Mutating an antibody Fv against a bacterial N-acetyltransferase

The target was a bacterial N-acetyltransferase, with the sequence MMYLETERLIVRSLQQSDELPFIEMASDGSLTEIYGDCGECHKWMGRFISEAMELEALNNPRNEYLAFAIEEKVSHAVVGSVGSSFYEDFDEVGVTYFIGAKYRGNGYAAEALLSFVNYLCTTYDIAKLVATANVHNIASCKTLEQADFVLVETKMYQDLYDECEGMSNIYIRKK

The starting Fv, numbered sequentially along its heavy (H:) and light (L:) chains, was VH: EVQLQESGPSLVKPSQTLSLTCSVTGVDIRGDRLNWIRKFPGNKFEYMGYIAFFRNRHYNPSLKSRISFTRDTSKNQFYLKLNSVTTEDTATYYCAIDFVYIWGAGTTVTVSS VL: DVVMTQSPVSLPVSLGDQASISCRSSQSLVYTNGDNYLHWFLQKPGQSPKLLIYKASNRASGVPDRFSGSGSGTDFTFKISRVEAEDLGVYFCFQSYSPPVTFGGGTKLEIK

Here is the predicted structure of the unmutated complex.
């Protein structure tokens, strides 16, 4: 069971009731870099959450992806997600995150990501993490830099759920 | 009903790239791990790897230098690319979802001059 | 990689017989929650593999109750209580506990 506490946030295990807030956050189209086209995300979000819960139980981030909810302490609102996956292209564990559009601009992504990367590195003895962001996604690039990721390369790359390659920044964070 | 169908060339020359497509009906592939498996002559199966959410790609170490997986959710398809093939890559190639519980019928690929 | 050893290689039977197939793994496949990540499928010529048993003992949807699986850890058994003509083909075990997924060598169920 995941439970990380920050100043304002809780990073916690997904639960099936997170389906509705995740659908809501995805439905405005702002999460296409994370999930791809979300026009009918109600058709697959429930299965994704069930799979993420099973993969958390397997607890093997060097093989399986992990995904968690970010919750505000005071309101208990689900405001985003943070997770990891194995990036075969880099032979490293990588991180993925988002904050729902109506909760952006509060520094939540960097706050949750910093706590989560410390957890990953400590819990699984991971010395190095990778992250990627499209060069035009200025907010994600800033979030990574605020979480102590260092830009090491910019190249054409087919990122996350991309249908084709785009110019991406490649980041590394050492333990 | 969930159905998977592999498609691609039946003959590939050594040193070329093998490209295969898995077309899926009955379920949206985004909610699943998407797998490739091959069967050599003599009933020997080899798990090739998977692609899942969050760029989660895992390749069999024996293939890691030559293989890549991609997907296109707008077509509900996922893809295998295997570079620099040799005659030892002659096999029947299968895609699978719901982990490896649901399989396609397979497509036979011969690597020959 | 986890080595899966399946026996026999060929199993001649008469229709109506019991059939029993063994699968042995080079390491334990039991997870901390008690589940065994050992599975069985059937492949007939020209057909897609068909899952029969998952997690050692659970029948997949639509699989007749004459099929059963048992075992734990490293030793697993698949049984058919009364073989029918539609059951002929090659049976495989595979493990999903430790990457990469690995497969047994197969058991051909055929008429005596």
């Amino acid at each position: 069971m995941m439970y990380l506490e920050t100043e304002r946030l809780i990073v916690r295990s997904l639960q099936q009731s997170d389906e509705l807030p995740f659908i809501e956050m995805a439905s405005d189209g702002s999460l296409t870099e994370i999930y791809g086209d979300c026009g009918e995300c109600h058709k697959w979000m429930g299965r994704f959450i069930s799979e993420a819960m099973e993969l958390e139980a397997l607890n093997n981030p060097r093989n399986e992806y992990l995904a968690f909810a970010i919750e505000e302490k005071v309101s208990h609102a689900v405001v985003g997600s943070v997770g990891s996956s194995f990036y075969e292209d880099f032979d490293e564990v990588g991180v993925t995150y988002f904050i729902g559009a109506k909760y952006r601009g509060n520094g939540y992504a960097a706050e949750a990501l910093l706590s989560f990367v410390n957890y990953l590195c400590t819990t699984y003895d991971i010395a190095k993490l990778v992250a990627t962001a499209n060069v035009h996604n200025i907010a994600s690039c800033k979030t990574l830099e605020q979480a102590d990721f260092v830009l090491v390369e910019t190249k054409m790359y087919q990122d996350l759920y991309d249908e084709c390659e785009g110019m991406s920044n490649i980041y590394i964070r050492k333990k | 009903e969930v159905q998977l169908q592999e498609s691609g060339p039946s003959l590939v020359k050594p040193s070329q790239t093998l490209s295969l497509t898995c077309s899926v009906t009955g379920v949206d592939i985004r909610g699943d791990r998407l797998n490739w498996i091959r069967k050599f002559p003599g009933n020997k199966f080899e798990y090739m790897g998977y692609i899942a959410f969050f760029r989660n790609r895992h390749y069999n170490p024996s293939l890691k230098s030559r293989i890549s997986f991609t997907r296109d959710t707008s077509k509900n398809q996922f893809y295998l690319k295997l570079n620099s093939v040799t005659t030892e890559d002659t096999a029947t190639y299968y895609c699978a979802i719901d982990f490896v519980y649901i399989w396609g019928a397979g497509t036979t690929v011969t690597v020959s001059s | 990689d986890v080595v899966m050893t399946q026996s026999p290689v060929s199993l001649p039977v008469s229709l109506g017989d019991q059939a029993s197939i063994s699968c042995r793994s080079s390491q334990s496949l039991v997870y901390t929650n008690g589940d065994n990540y050992l599975h069985w499928f059937l492949q007939k010529p020209g057909q897609s593999p068909k899952l029969l048993i998952y997690k050692a003992s659970n029948r997949a949807s639509g699989v007749p109750d004459r099929f059963s699986g048992s075992g734990s850890g490293t030793d697993f058994t698949f049984k058919i209580s009364r073989v029918e003509a539609e059951d002929l083909g090659v049976y495989f075990c595979f493990q999903s506990y430790s990457p990469p997924v690995t497969f047994g060598g197969g058991t051909k169920l055929e008429i005596k």

All structures and effects described here are unverified predictions from a model, not measurements.

The first mutant combined H:G31L and L:Y31M, which did not alter the predicted association with the target. In CDR-H1, H:Leu31 packed against the target's Arg47 and Phe48, where glycine had only grazed Trp44 and Arg47. In CDR-L1, methionine lost the hold of L:Tyr31 on the target's Ala57 and Leu58. Gains and losses may have cancelled, and the starting Fv remained the template, the best design so far.

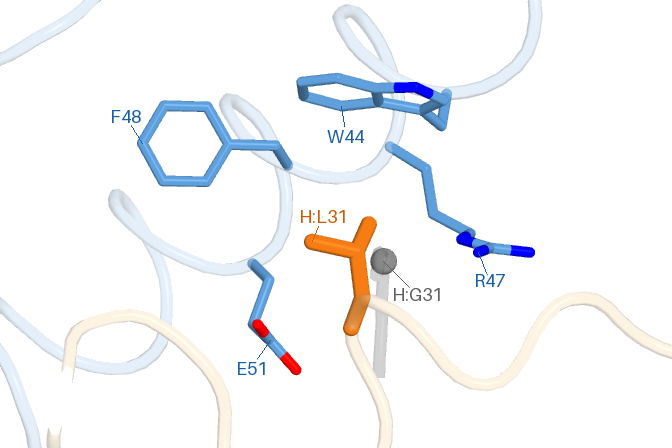
H:G31L beside Trp44, Arg47 and Phe48, with the old side chain gray, the new one orange and target residues blue. Dashes in these pictures mark polar contacts in a single prediction; only those that persist from model to model count as bonds in the text.

The H:D28E and H:H58Y mutant looked like a worse binder than the template in the model. H:Asp28 had packed on the target's Trp44 and made a backbone hydrogen bond to Arg47, while H:His58 had hydrogen-bonded to Asn63. Both replacements were larger, but the mutant could not be placed reliably, so the cause remained unclear.

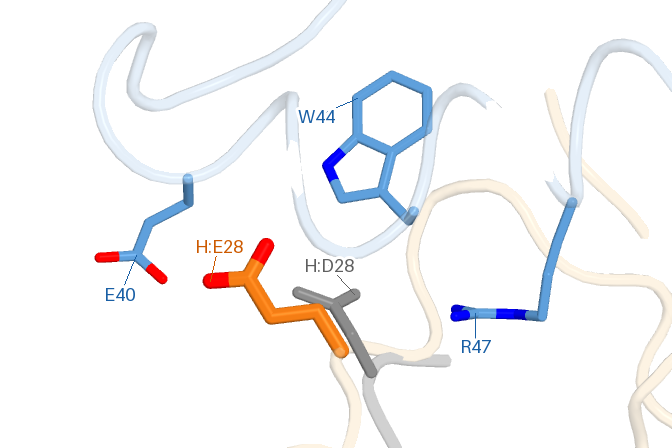
H:D28E near the target's Glu40, Trp44 and Arg47.

With H:N56I in place, the binder was predicted to underperform the template. Isoleucine kept this CDR-H2 position against the target's Tyr65 and Ser85, but lacked the amide that had hydrogen-bonded to the Asn63 backbone. Nearby H:Phe54 also lost its contacts with Tyr65 and Ser85, suggesting that the asparagine helped seat the loop.

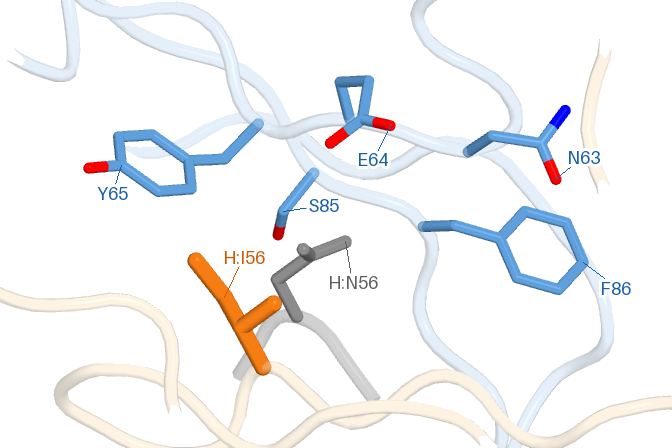
H:N56I among the target's Asn63, Tyr65 and Ser85.

Given H:D98G and L:Y31D, the binder was expected to bind the target far more readily, and it became the template. L:Asp31 still packed on the target's Ala57 and Leu58, without the tyrosine's hydrogen bond. Position H:98 in CDR-H3 made no lasting contact before or after, but its neighbor H:Phe99 now lay against Glu54 and Leu55, and L:Thr32 formed a backbone hydrogen bond with Ala57. A more flexible CDR-H3 or a smaller residue at L:31 may have let the loops settle onto this helix; their contributions could not be separated.

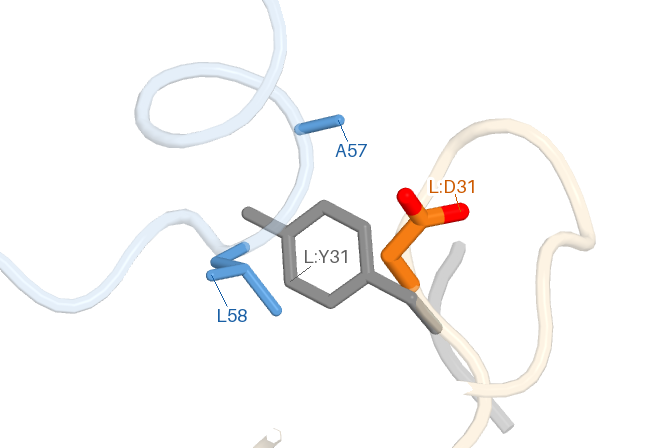
L:Y31D by the target's Ala57 and Leu58, with the old binder superimposed on the new pose.

The H:D28N and H:D32R mutant was predicted to bind far less avidly than the template. H:Asp32 had formed a salt bridge with the target's Arg47, and arginine put a like charge there instead. H:Asn28 lost the aspartate's contacts with Trp44 and Arg47 and only brushed Glu40. Repulsion was a plausible cause, though either mutation could have contributed.

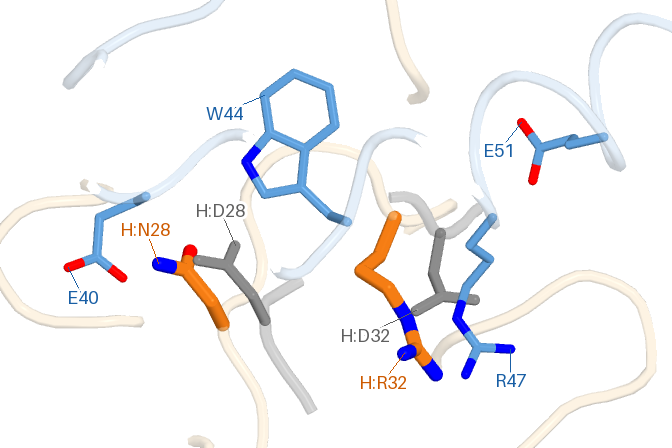
H:D32R and H:D28N near the target's Glu40, Trp44 and Arg47.

For H:D32S with H:R57Y, computed binding stayed put, and the template was kept. Serine gave up the salt bridge to the target's Arg47, while H:Tyr57 packed on Glu88, which the arginine had scarcely reached. Unless the tyrosine compensated, the bridge was dispensable, and a neutral residue at H:32 seemed easier to accommodate than a positive one.

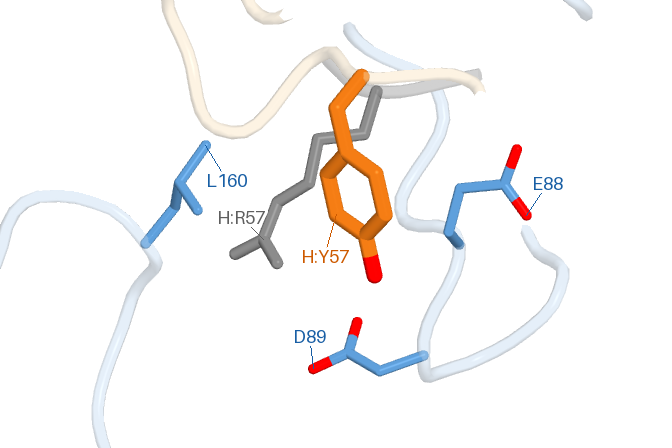
H:R57Y near the target's Glu88, Asp89 and Leu160.

Relative to the template, H:R33S with H:F54S greatly weakened the predicted association. H:Arg33 had bonded to the target's Glu51 through its backbone and to Glu64 through its charge. H:Phe54 had nestled among Tyr35, Phe48, Tyr65 and Thr96. No dependable pose emerged, but serine could hardly have filled that largely aromatic pocket or reached Glu64.

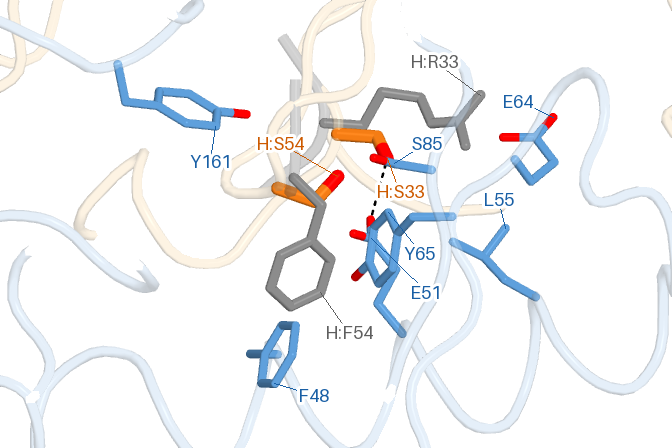
H:F54S and H:R33S with the target's Phe48, Glu51, Glu64 and Tyr65.

The L:Y37R mutant looked like a better binder in the model and became the template. The tyrosine, in CDR-L1, had only packed on the target's Leu58. Arginine preserved that contact and added a salt bridge to Glu54 and a hydrogen bond to its backbone. Its long aliphatic stem and charged tip apparently suited a spot where hydrophobic and acidic residues lay side by side.

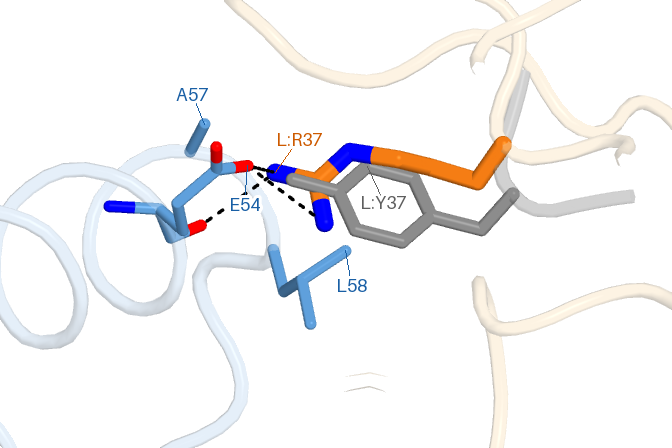
L:Y37R beside the target's Glu54, Ala57 and Leu58.

With H:F54T and L:D31E in place, the binder was predicted to fall far short of the template. H:Thr54 touched the target's Tyr65 and Tyr161 but lost Tyr35, Phe48 and Thr96, and H:Arg55 shifted from Tyr87 and Tyr157 toward Leu160 and Tyr161. L:Glu31 kept the aspartate's contact with Ala57 and added Leu58. The missing phenyl ring was the likelier culprit, since both mutants lacking it fared poorly, although each carried a second mutation.

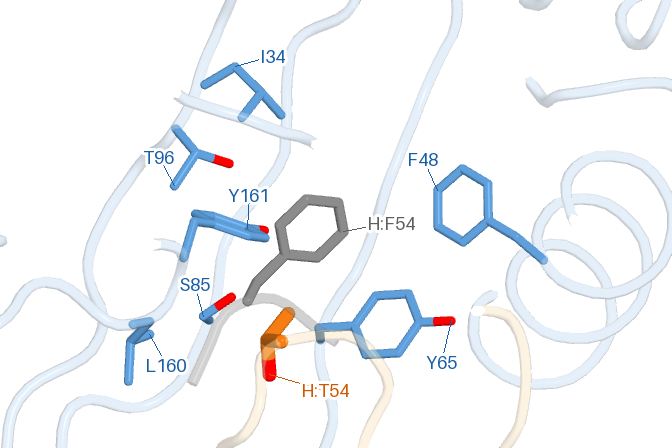
H:F54T among the target's Phe48, Tyr65, Thr96 and Tyr161.

Carrying H:H58D, the binder was expected to bind less readily than the template. Histidine and aspartate alike made only glancing contact with the target's Asn63, so local contacts explained little. The salt bridge from H:Lys64 to Glu88 disappeared, and added negative charge may have been unwelcome near this acidic surface.

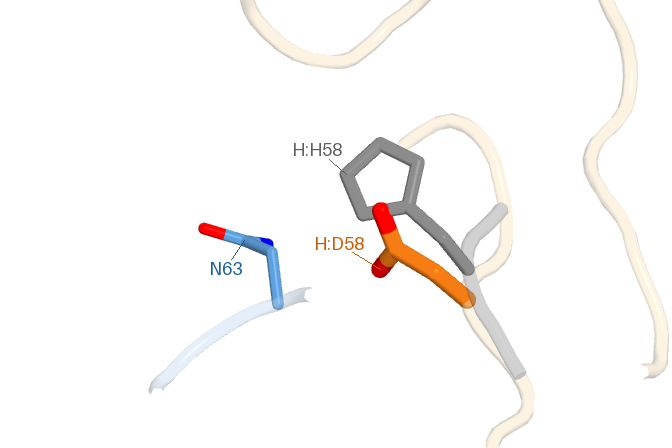
H:H58D next to the target's Asn63.

The L:Y97F and L:P100Q mutant was likely, by the model, to bind more avidly, and it became the template. In CDR-L3, L:Phe97 packed on the target's Leu58, which the tyrosine had hardly met. Removing the hydroxyl plausibly suited the nonpolar leucine. Position L:100 had no persistent contact as proline or glutamine, but an indirect effect on the loop could not be excluded.

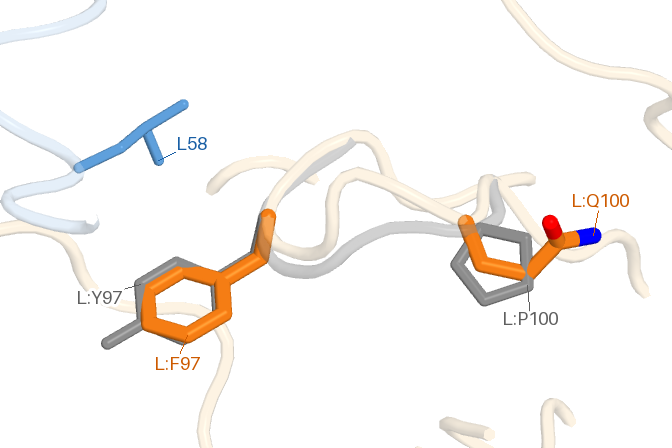
L:Y97F and L:P100Q with the target's Leu58.

Under H:R33K and H:Y59H, predicted binding held level, and the template stood. Lysine reproduced the arginine's backbone hydrogen bond to the target's Glu51 and its salt bridge to Glu64. H:His59 hydrogen-bonded to Glu88 where tyrosine had packed on it, while H:Lys64 lost its bridge to that residue.

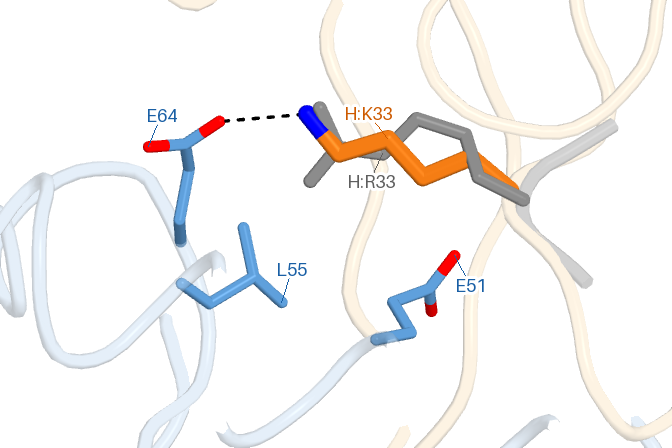
H:R33K near the target's Glu51, Leu55 and Glu64.

Relative to the template, H:R33Q alone left the computed association unchanged, and it was not retained. Glutamine lost the salt bridge to the target's Glu64 but kept the backbone hydrogen bond to Glu51. The charge therefore seemed unnecessary, which pointed further toward H:F54S as the trouble in the earlier double serine mutant.

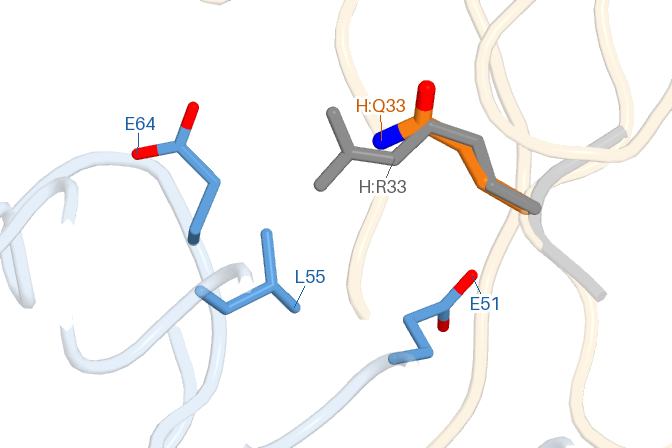
H:R33Q near the target's Glu51, Leu55 and Glu64.

The H:R30I and H:N56Y mutant looked like a worse binder than the template in the prediction. H:Ile30 still packed on the target's Trp44 but lost the arginine's hydrogen bond to the Asp37 backbone. H:Tyr56 reached Ser85, Phe86 and Leu160, yet gave up the bond to the Asn63 backbone, and H:Phe54 again left Tyr65. This echoed H:N56I, though H:R30I may have shared the blame.

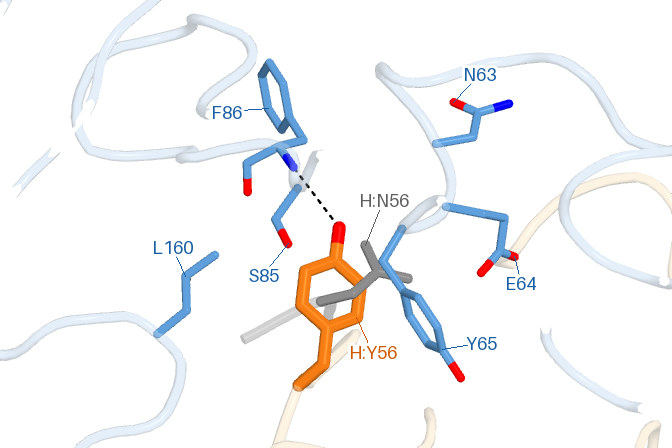
H:N56Y among the target's Asn63, Tyr65, Ser85, Phe86 and Leu160.

With H:G31A in place, the binder was predicted to match the template, which was kept. The added methyl group packed on the target's Trp44 and Phe48, which glycine had only skimmed. Several CDR-H2 contacts were lost, including that of H:Ala52 with Tyr65, perhaps offsetting the gain.

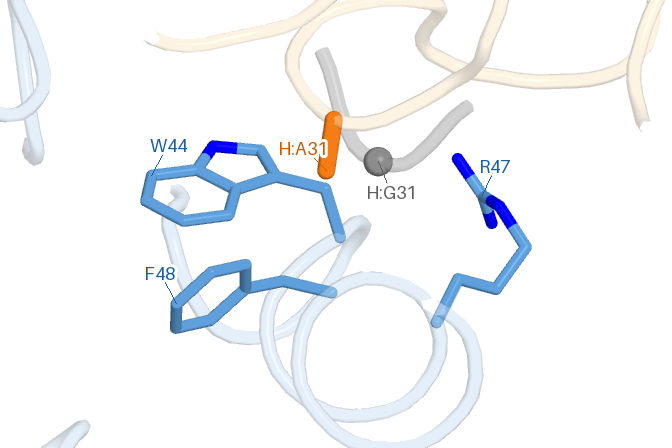
H:G31A beside the target's Trp44, Arg47 and Phe48.

Given H:G31W and L:P99Q, the binder was expected to bind far less readily than the template. Unlike glycine, H:Trp31 packed extensively, against the target's Tyr35, Trp44, Phe48 and Tyr161. L:Gln99 hydrogen-bonded to the Asn63 backbone but lost the proline's packing on Glu64. Meanwhile, H:Arg33 and H:Tyr50 lost their hydrogen bonds to Glu51 and Asn63, respectively. The indole may have displaced the neighboring loops, although losing the rigid proline could also have mattered.

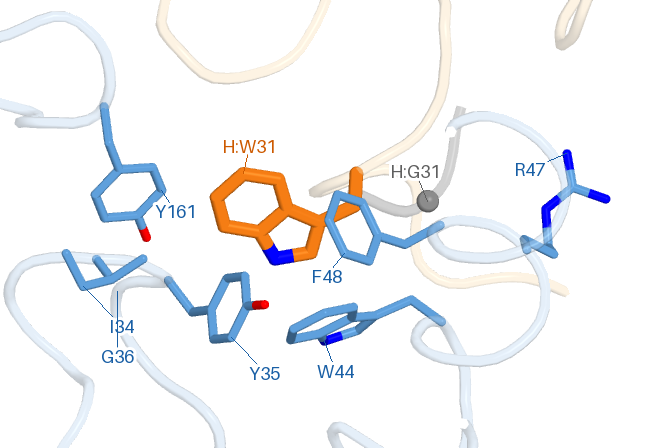
H:G31W among the target's Tyr35, Trp44, Phe48 and Tyr161.

The best design overall carried H:D98G, L:Y31D, L:Y37R, L:Y97F and L:P100Q. It had a confidently modelled interface and was predicted to bind far better than the starting Fv. Its sequence was VH: EVQLQESGPSLVKPSQTLSLTCSVTGVDIRGDRLNWIRKFPGNKFEYMGYIAFFRNRHYNPSLKSRISFTRDTSKNQFYLKLNSVTTEDTATYYCAIGFVYIWGAGTTVTVSS VL: DVVMTQSPVSLPVSLGDQASISCRSSQSLVDTNGDNRLHWFLQKPGQSPKLLIYKASNRASGVPDRFSGSGSGTDFTFKISRVEAEDLGVYFCFQSFSPQVTFGGGTKLEIK

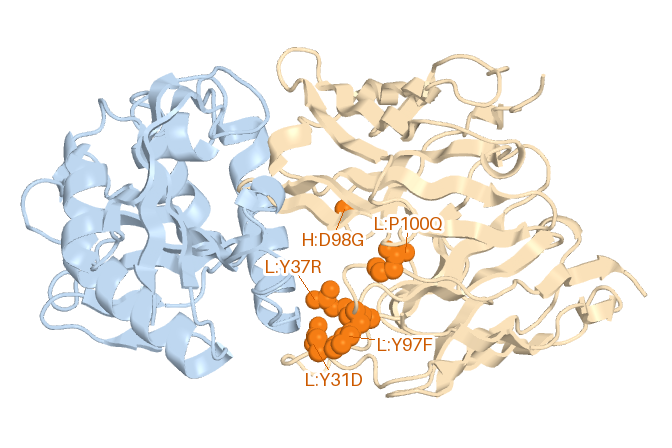
The final complex, with the target pale blue, the binder pale orange and the side chains that differ from the start as orange spheres.

Overall, the predictions favored an aromatic core, with H:Phe53 and H:Phe54 against the target's Tyr35, Phe48 and Tyr65, supported by H:Asn56 bonding to the Asn63 backbone. Around it, the best design kept H:Asp28 and H:Arg30 by Trp44, and H:Arg55 by Asp89 and Asp159. The gains centered on the target helix from Glu51 to Leu58, where the model favored arginine at L:37 for Glu54 and phenylalanines at H:99 and L:97 for Leu55 and Leu58. Glycine at H:98 with aspartate at L:31, and glutamine at L:100, belonged to the favored combinations but were never tested alone.

The salt bridges from H:32 and H:33 appeared optional, and alanine or leucine at H:31 brought no evident benefit. The predictions disfavored isoleucine at H:56 and aspartate at H:58. On the less certain evidence of paired mutations, they also argued against small polar residues at H:54, tyrosine at H:56, tryptophan at H:31, replacing H:Asp28, and a positive charge facing the target's Arg47.